The target is a NusG-like N-terminal domain-containing protein from Pseudomonadota.

Target sequence: MSRAWFVGKTKDQQELRAAQELRAQGFVVYLPKVYTRHQDGKRIEAQAALRFTGYIFICCQPGETSPINNTRGMDSSDGPALICSGFGEDRAALPLQRGIIETLRSIEDDELARAKARKKPLPRKDLMPGDQVQIFGDSNHAAFGRKGHLLGVERTIASVLEGMVVWKIPECDLKKIEQPDRKAA

Starting nanobody, numbered sequentially rather than by an antibody scheme: QVQLVESGGGLVQTGDSLRLSCAASGRTFSIYNMGWFRQAPGKERELVAAISWNGGSTYYADFAKGRFTISRDNAKNMLYLRMSSLKPEDTAVYYCAAGMIFFAPDLQEFYPYWGQGTQVTVSS

Folding the sequences together gives this model.
Amino acid sequence: MSRAWFVGKTKDQQELRAAQELRAQGFVVYLPKVYTRHQDGKRIEAQAALRFTGYIFICCQPGETSPINNTRGMDSSDGPALICSGFGEDRAALPLQRGIIETLRSIEDDELARAKARKKPLPRKDLMPGDQVQIFGDSNHAAFGRKGHLLGVERTIASVLEGMVVWKIPECDLKKIEQPDRKAA
Amino acid sequence: QVQLVESGGGLVQTGDSLRLSCAASGRTFSIYNMGWFRQAPGKERELVAAISWNGGSTYYADFAKGRFTISRDNAKNMLYLRMSSLKPEDTAVYYCAAGMIFFAPDLQEFYPYWGQGTQVTVSS
């Protein structure tokens, strides 16, 4: 049987221990990361966090899974640490669909590059004062999804008027809303 | 790590159709299984439909089969629910939810990220 990627549950805050122990046994493992921008004085740095806390990705053959469940840092408290099929057939570790590892790494690479950039790329040139916009980015959780009118952009930071509130949002986190043909109900 | 905003709810009549939309934040939408859940007053929240991260698999609750269609557009970070032949018992708050790619999509405990909900009211 060819190798596939599997996911296992780790003990709380032991993802790095589990990764180290699995690698010591010869397994190829992966802990997906999230990279965000962090400013330390004048320095801009990428800060990493685990994307899926409590989980680790392991490449192996399906028949190689037994040692994984007993590895230090893996959580076998409620059955096998590896995520298995849920029904009907012999329970077996559930292989991930093809392409997901490559997709996760591509997202990591892009996030890391964006987090380290000194200036964010400008969004589309078609944003003009008065445009109706919606906030979609990760820069302001309280503002996500809100709609308003663009008042202007200064040094890549947009001022978005929502009712009586002015939001300061990076321009690249805005999406222009098409003018509605008529009001919804 | 993902934020979700539903829209498209409202008041409709029995037999009408309605399309719900869910906008998702960031570039990570394509690595989540997505689901629509609903909760009527005084009832437990229940799954309506779910769709895998790449759109290759869908699941529908029995009451939704044949009437509702879930779809996603990963390029636009959008999830949709097309509802047709609506009945008064479909009246509920509808929630968009994002779940881990490695869990079965049919249980709400596998969905850590939730929108605020959109009201759908179907009058007789």

All structures and outcomes below, whether gains, losses or ties, were computed rather than measured.

## Variant 1: G26R

Gly26 lay in CDR1 of the starting nanobody, which had no reliable placement on the target. With arginine there, predicted affinity was essentially unchanged, and the mutation was not kept. The new side chain touched target Asp138 but also approached target Arg51, so attraction and repulsion may have cancelled.

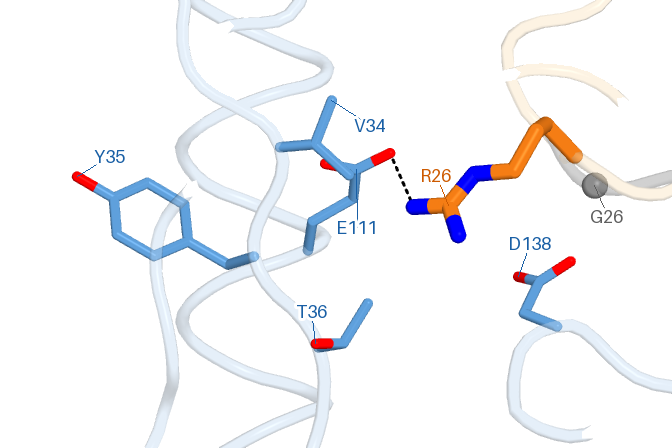
G26R is shown with the old side chain in gray, the new one in orange, and target residues, including Glu111 and Asp138, in blue. Here and below, any dashes link polar atoms that lie close in one sampled model; only those that persist from model to model count as bonds in the text.

## Variant 2: F102I

Phe102, in CDR3, likewise had no established contacts. Replacing its ring with branched isoleucine was expected to hurt binding. Neither design settled convincingly on the target, so contacts could not explain the difference.

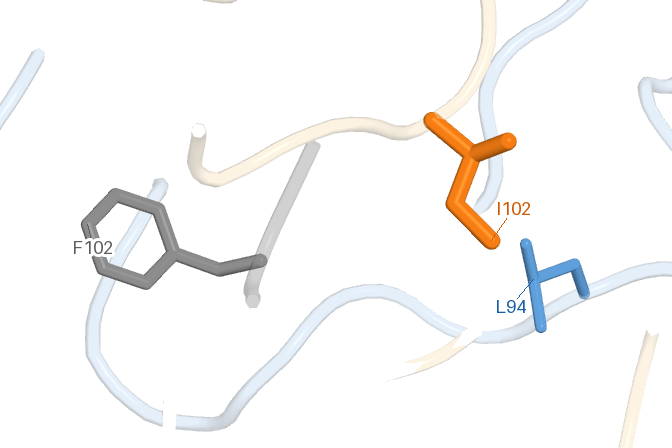
F102I is shown with target Leu94, the old binder overlaid on the new pose.

## Variant 3: F103M

The neighboring CDR3 residue, Phe103, also lacked known partners. Methionine here raised predicted affinity, making this the best design so far. The nanobody now took a defined position, with Met103 against target Tyr55 and Ile83. A flexible hydrophobic chain may have fitted that surface more easily than a rigid ring.

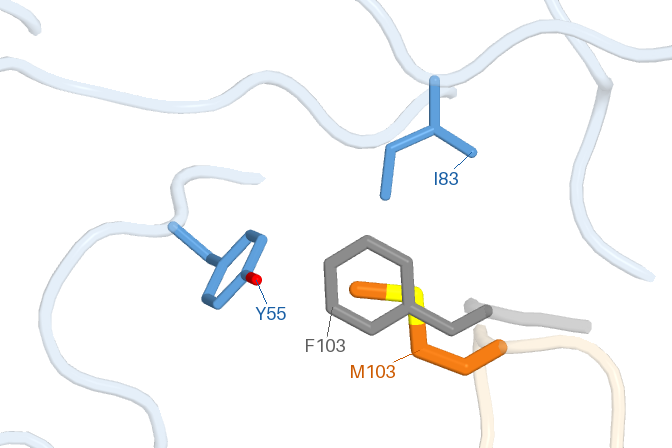
F103M is shown with target Tyr55 and Ile83.

## Variant 4: F102Y

In the best design so far, binder Phe102 nestled among target Val7, Phe52, Tyr55, Phe57 and Ile83. Tyrosine added only a hydroxyl, yet predicted affinity fell sharply. The model could no longer place the nanobody reliably. This hydrophobic cluster probably lacked the room or the hydrogen-bond partner that a hydroxyl needs.

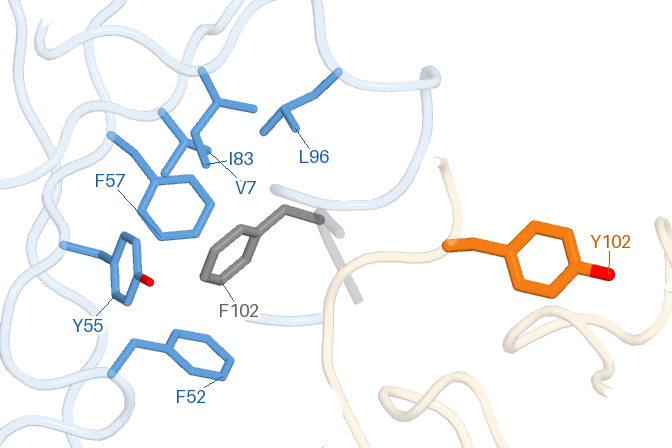
F102Y is overlaid on the earlier pose, with target Val7, Phe52, Tyr55, Phe57 and Ile83.

## Variant 5: M100I/F102L

In CDR3, Met100 rested on target Phe52 and Tyr55, while Phe102 occupied the hydrophobic cluster. The double mutation was computed to be unfavorable, and the binding arrangement became uncertain. Both replacements were nonpolar, suggesting that shape mattered too, though neither could be blamed individually.

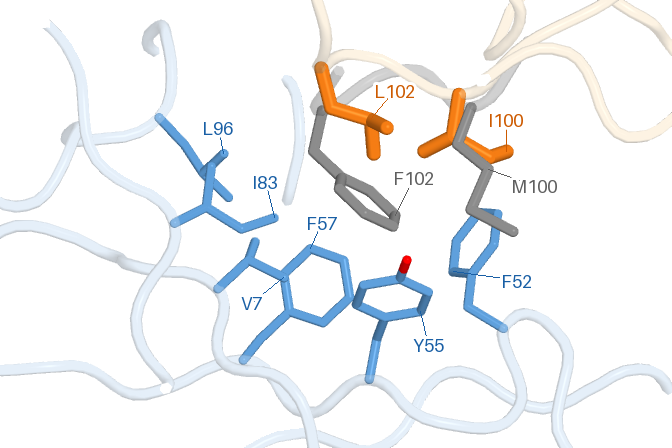
M100I/F102L is overlaid on the earlier pose, with target residues including Phe52, Tyr55 and Phe57.

## Variant 6: S30R

Ser30, in CDR1, made no consistent contact with the target. Arginine was expected neither to help nor to hurt, and was not adopted. It reached Ile107 on a target helix, but that added contact apparently counted for little.

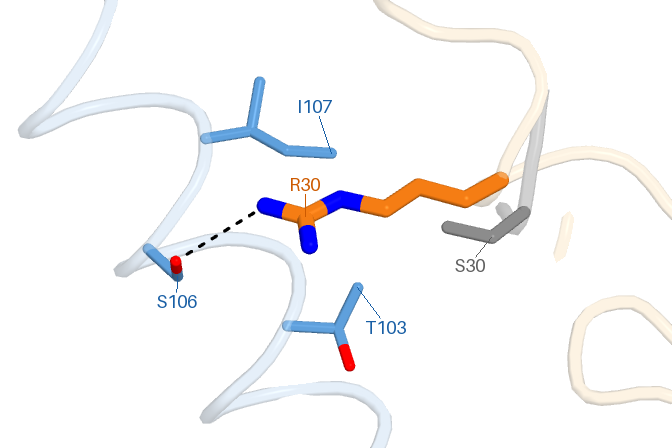
S30R is shown with target Thr103, Ser106 and Ile107.

## Variant 7: F29S/N33A

Neither Phe29 nor Asn33, both in CDR1, touched the target steadily. Shrinking both made the nanobody much less likely to bind, by the model, and left its placement unresolved. Direct contacts did not explain this. Position 29 often anchors CDR1 in the nanobody core, so the loop may have lost support, although N33A could also have contributed.

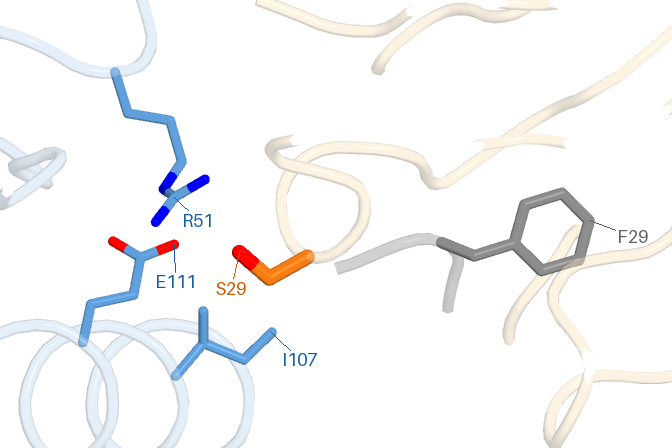
F29S is overlaid on the earlier pose, with target Arg51, Ile107 and Glu111.

## Variant 8: S30R/A104P

This variant changed Ser30 in CDR1 and Ala104 in CDR3, neither of which had a lasting target contact. The pair was expected to help, and both mutations entered the best design so far.

Arg30 again met target Ile107, while Pro104 found no regular partner. Since S30R alone had been neutral, the gain probably came from the proline or from the combination. Proline restricts the backbone and may have held CDR3 in a suitable shape.

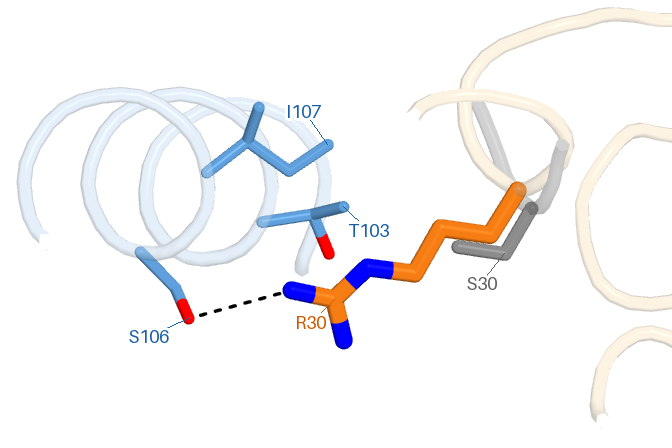
S30R is shown beside target Thr103, Ser106 and Ile107.

## Variant 9: R27K

Arg27, in CDR1, touched target Asp138 and Arg114, the latter carrying the same charge. Lysine left predicted affinity about level, so arginine stayed. The nanobody shifted, and Lys27 only grazed target Ser139. Giving up an attractive and a repulsive neighbor together may have made little net difference.

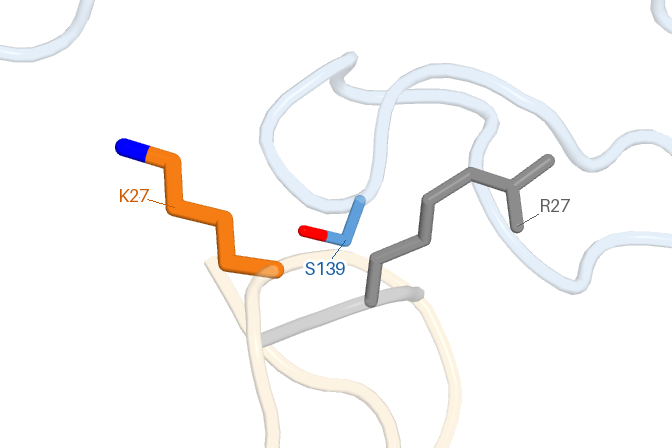
R27K is shown with target Ser139, the old binder overlaid on the new pose.

## Variant 10: I31W

Ile31, in CDR1, lay against target Phe52, Leu104 and Ile107. Tryptophan was computed to be strongly unfavorable, and no dependable complex emerged. Its double ring was probably too bulky for the space beside the target helix.

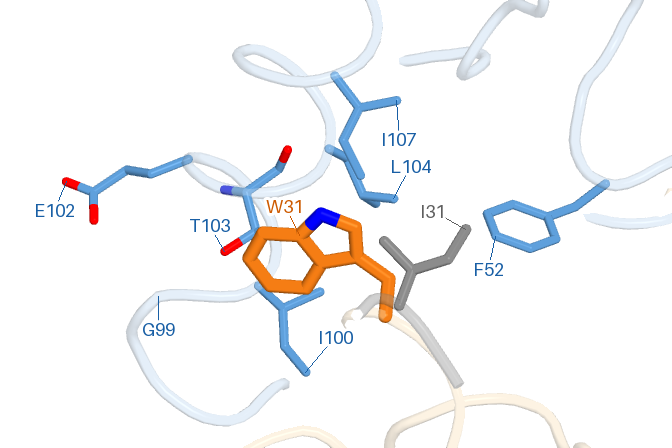
I31W is overlaid on the earlier pose, with target residues including Phe52, Leu104 and Ile107.

## Variant 11: I101L/F102V

In CDR3, Ile101 contacted target Ile100, and Phe102 sat in the hydrophobic cluster. Changing both was expected to hurt badly, and the nanobody lost its defined position. Valine would fill much less of the cluster than phenylalanine, but this variant could not separate the two effects.

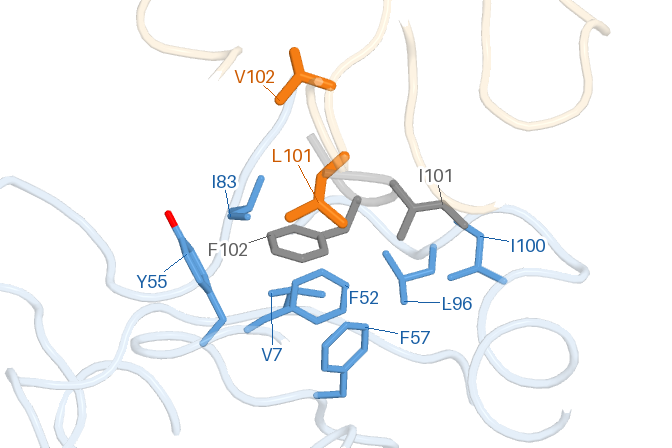
I101L/F102V is overlaid on the earlier pose, with target residues including Phe52, Phe57 and Ile100.

## Variant 12: M100L/L107G

Binder Met100 touched target Phe52 and Tyr55, whereas Leu107, farther along CDR3, had no steady target contact. Predicted affinity rose with the two mutations, and both were carried forward.

The nanobody moved, leaving Leu100 against target Phe52 alone and Gly107 without a partner. Binder Arg27 stopped packing against target Arg114, and binder Ile31 parted from target Leu104. These losses did not explain the gain. Leucine may have fitted better, or glycine may have eased a bend in the loop, but neither was tested alone.

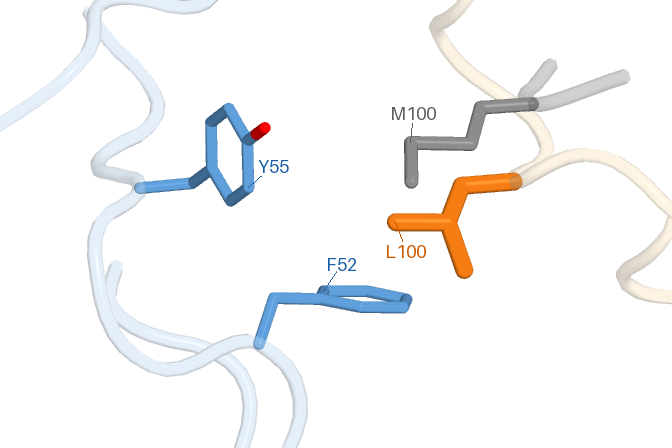
M100L is shown with target Phe52 and Tyr55.

## Variant 13: F102V

Binder Phe102 still contacted target Val7, Phe52, Tyr55, Phe57 and Ile83. With valine as the only change, predicted affinity fell steeply and the placement became unreliable. Losing the ring was therefore sufficient for a large penalty, probably because valine left the cluster underfilled.

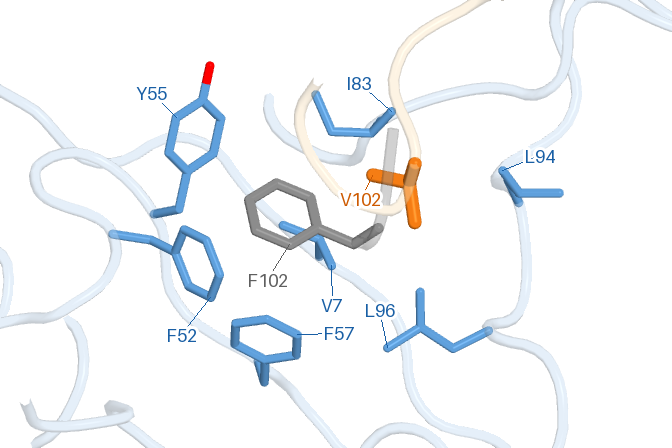
F102V is shown with target residues including Val7, Phe52, Tyr55, Phe57 and Ile83.

## Variant 14: I31V/F102I

Binder Ile31 now touched only target Phe52, which also bordered binder Phe102 in the cluster. Making both side chains smaller left the nanobody far less likely to bind, by the model, with no clear position on the target. F102I had been unfavorable in the starting design, making it the likelier cause, but I31V was not isolated.

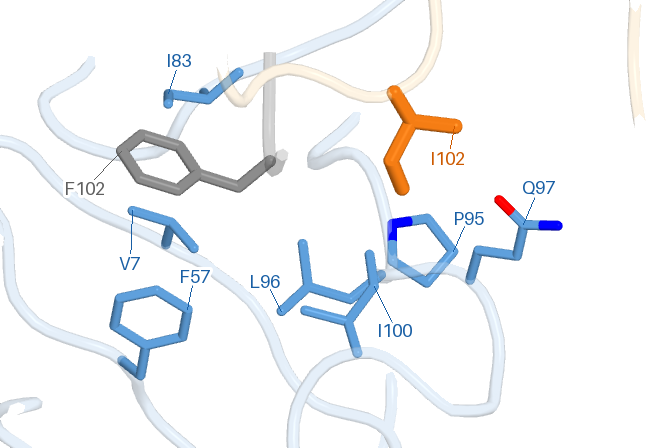
F102I is overlaid on the earlier pose, with target residues including Val7, Phe57 and Ile83.

## Variant 15: P112D

Pro112, near the end of CDR3, had no persistent target contact. Aspartate was computed to be roughly neutral and was not retained. It found no partner either, consistent with a position outside the interface. The nanobody did shift, losing a hydrogen bond from its CDR2 residue Trp53 to target Gln97 at little apparent net cost.

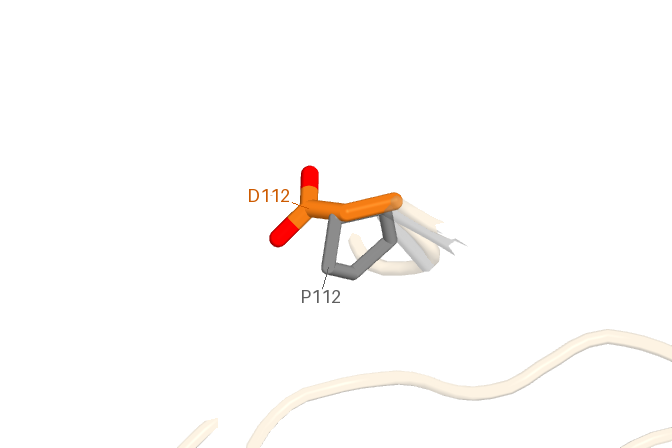
P112D is shown, with no target residue near enough to be drawn.

## Variant 16: I101M

Binder Ile101, in CDR3, leaned on Ile100 of the target helix. Methionine was expected to help, and this became the best design so far. Met101 kept that contact and added target Leu104, while a shift in position brought binder Leu100 against target Tyr55. The longer, unbranched chain probably reached hydrophobic surface that isoleucine could not.

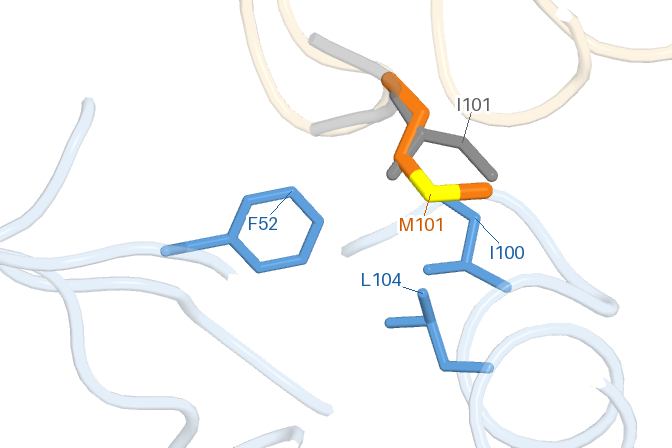
I101M is shown with target Phe52, Ile100 and Leu104.

## Variant 17: L100Q/P104L

In CDR3, Leu100 contacted target Phe52 and Tyr55, and Pro104 by now touched target Leu94. Together the mutations caused a large fall in predicted affinity, and the model found no trustworthy arrangement. Glutamine put a polar amide where a nonpolar chain had met aromatic rings, while leucine removed proline's backbone restraint. Either could have been responsible.

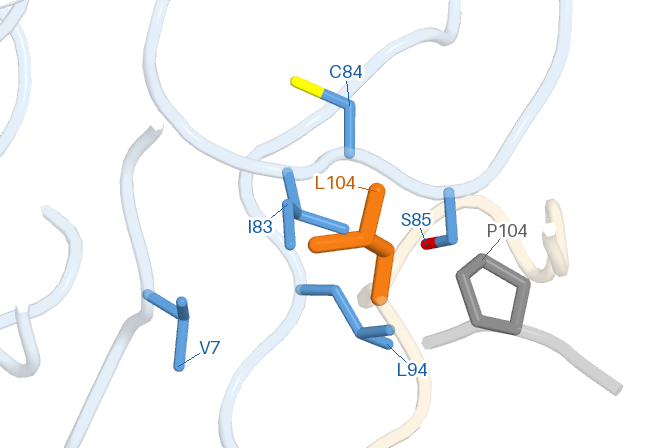
P104L is overlaid on the earlier pose, with target residues including Ile83, Cys84 and Leu94.

## Variant 18: R30L/L100V

Arg30, in CDR1, lay along target Thr103 and Ile107, and Leu100, in CDR3, against target Phe52 and Tyr55. This pair was computed to be highly unfavorable, leaving the complex poorly defined. Valine may have been too short for the aromatic surface, and leucine may have suited the helix edge less than arginine, but the effects were not separated.

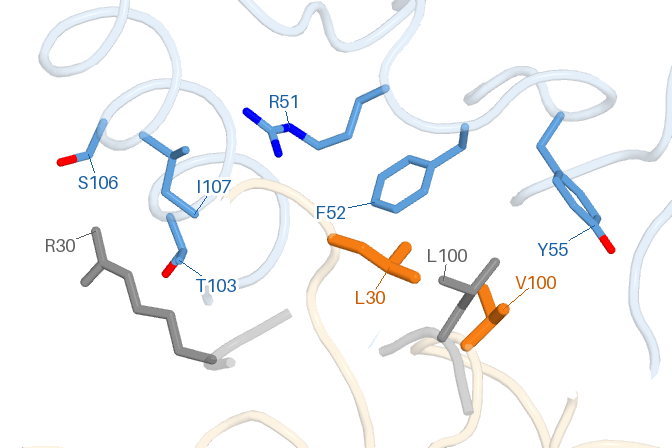
R30L/L100V is overlaid on the earlier pose, with target residues including Phe52, Tyr55, Thr103 and Ile107.

## The final design and the target's preferences

The best design overall was variant 16, carrying S30R/M100L/I101M/F103M/A104P/L107G. It had a confidently modelled interface and much higher predicted affinity than the start.

Final sequence: QVQLVESGGGLVQTGDSLRLSCAASGRTFRIYNMGWFRQAPGKERELVAAISWNGGSTYYADFAKGRFTISRDNAKNMLYLRMSSLKPEDTAVYYCAAGLMFMPPDGQEFYPYWGQGTQVTVSS

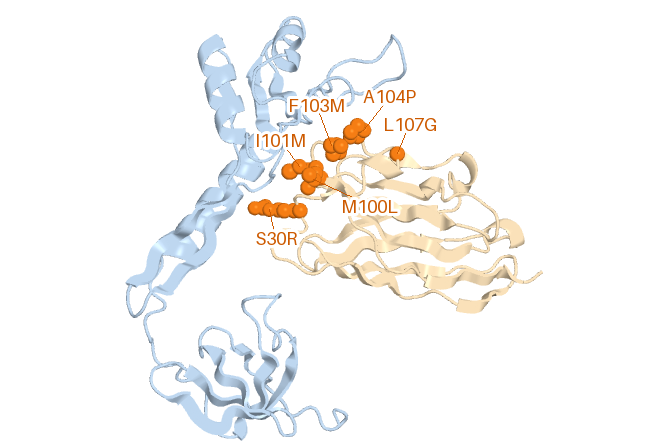
The whole final complex is shown with the target in pale blue, the binder in pale orange, and side chains that differ from the start as orange spheres.

The predictions favored a hydrophobic CDR3 centered on Phe102, set among target Val7, Phe52, Tyr55, Phe57 and Ile83. Flexible methionines suited both flanks, with binder Met101 reaching target Ile100 and Leu104, and binder Met103 meeting target Ile83. Binder Leu100 covered target Phe52 and Tyr55, and binder Pro104 touched target Leu94, although these two, like Gly107, were favored only in paired mutations.

Around this core, binder Ile31 met target Phe52, and binder Arg30 lay along target Thr103 and Ile107. Binder Trp53, never mutated, hydrogen-bonded to target Gln97 and rested on target Gly99, Ile100 and Thr103. Binder positions 26, 27 and 112 tolerated the changes tried.

The predictions argued most clearly against replacing Phe102 with an aliphatic residue or tyrosine, and against tryptophan at binder position 31. On the weaker evidence of paired mutations, they also discouraged polar or beta-branched residues at binder position 100, and shrinking Phe29 and Asn33 together.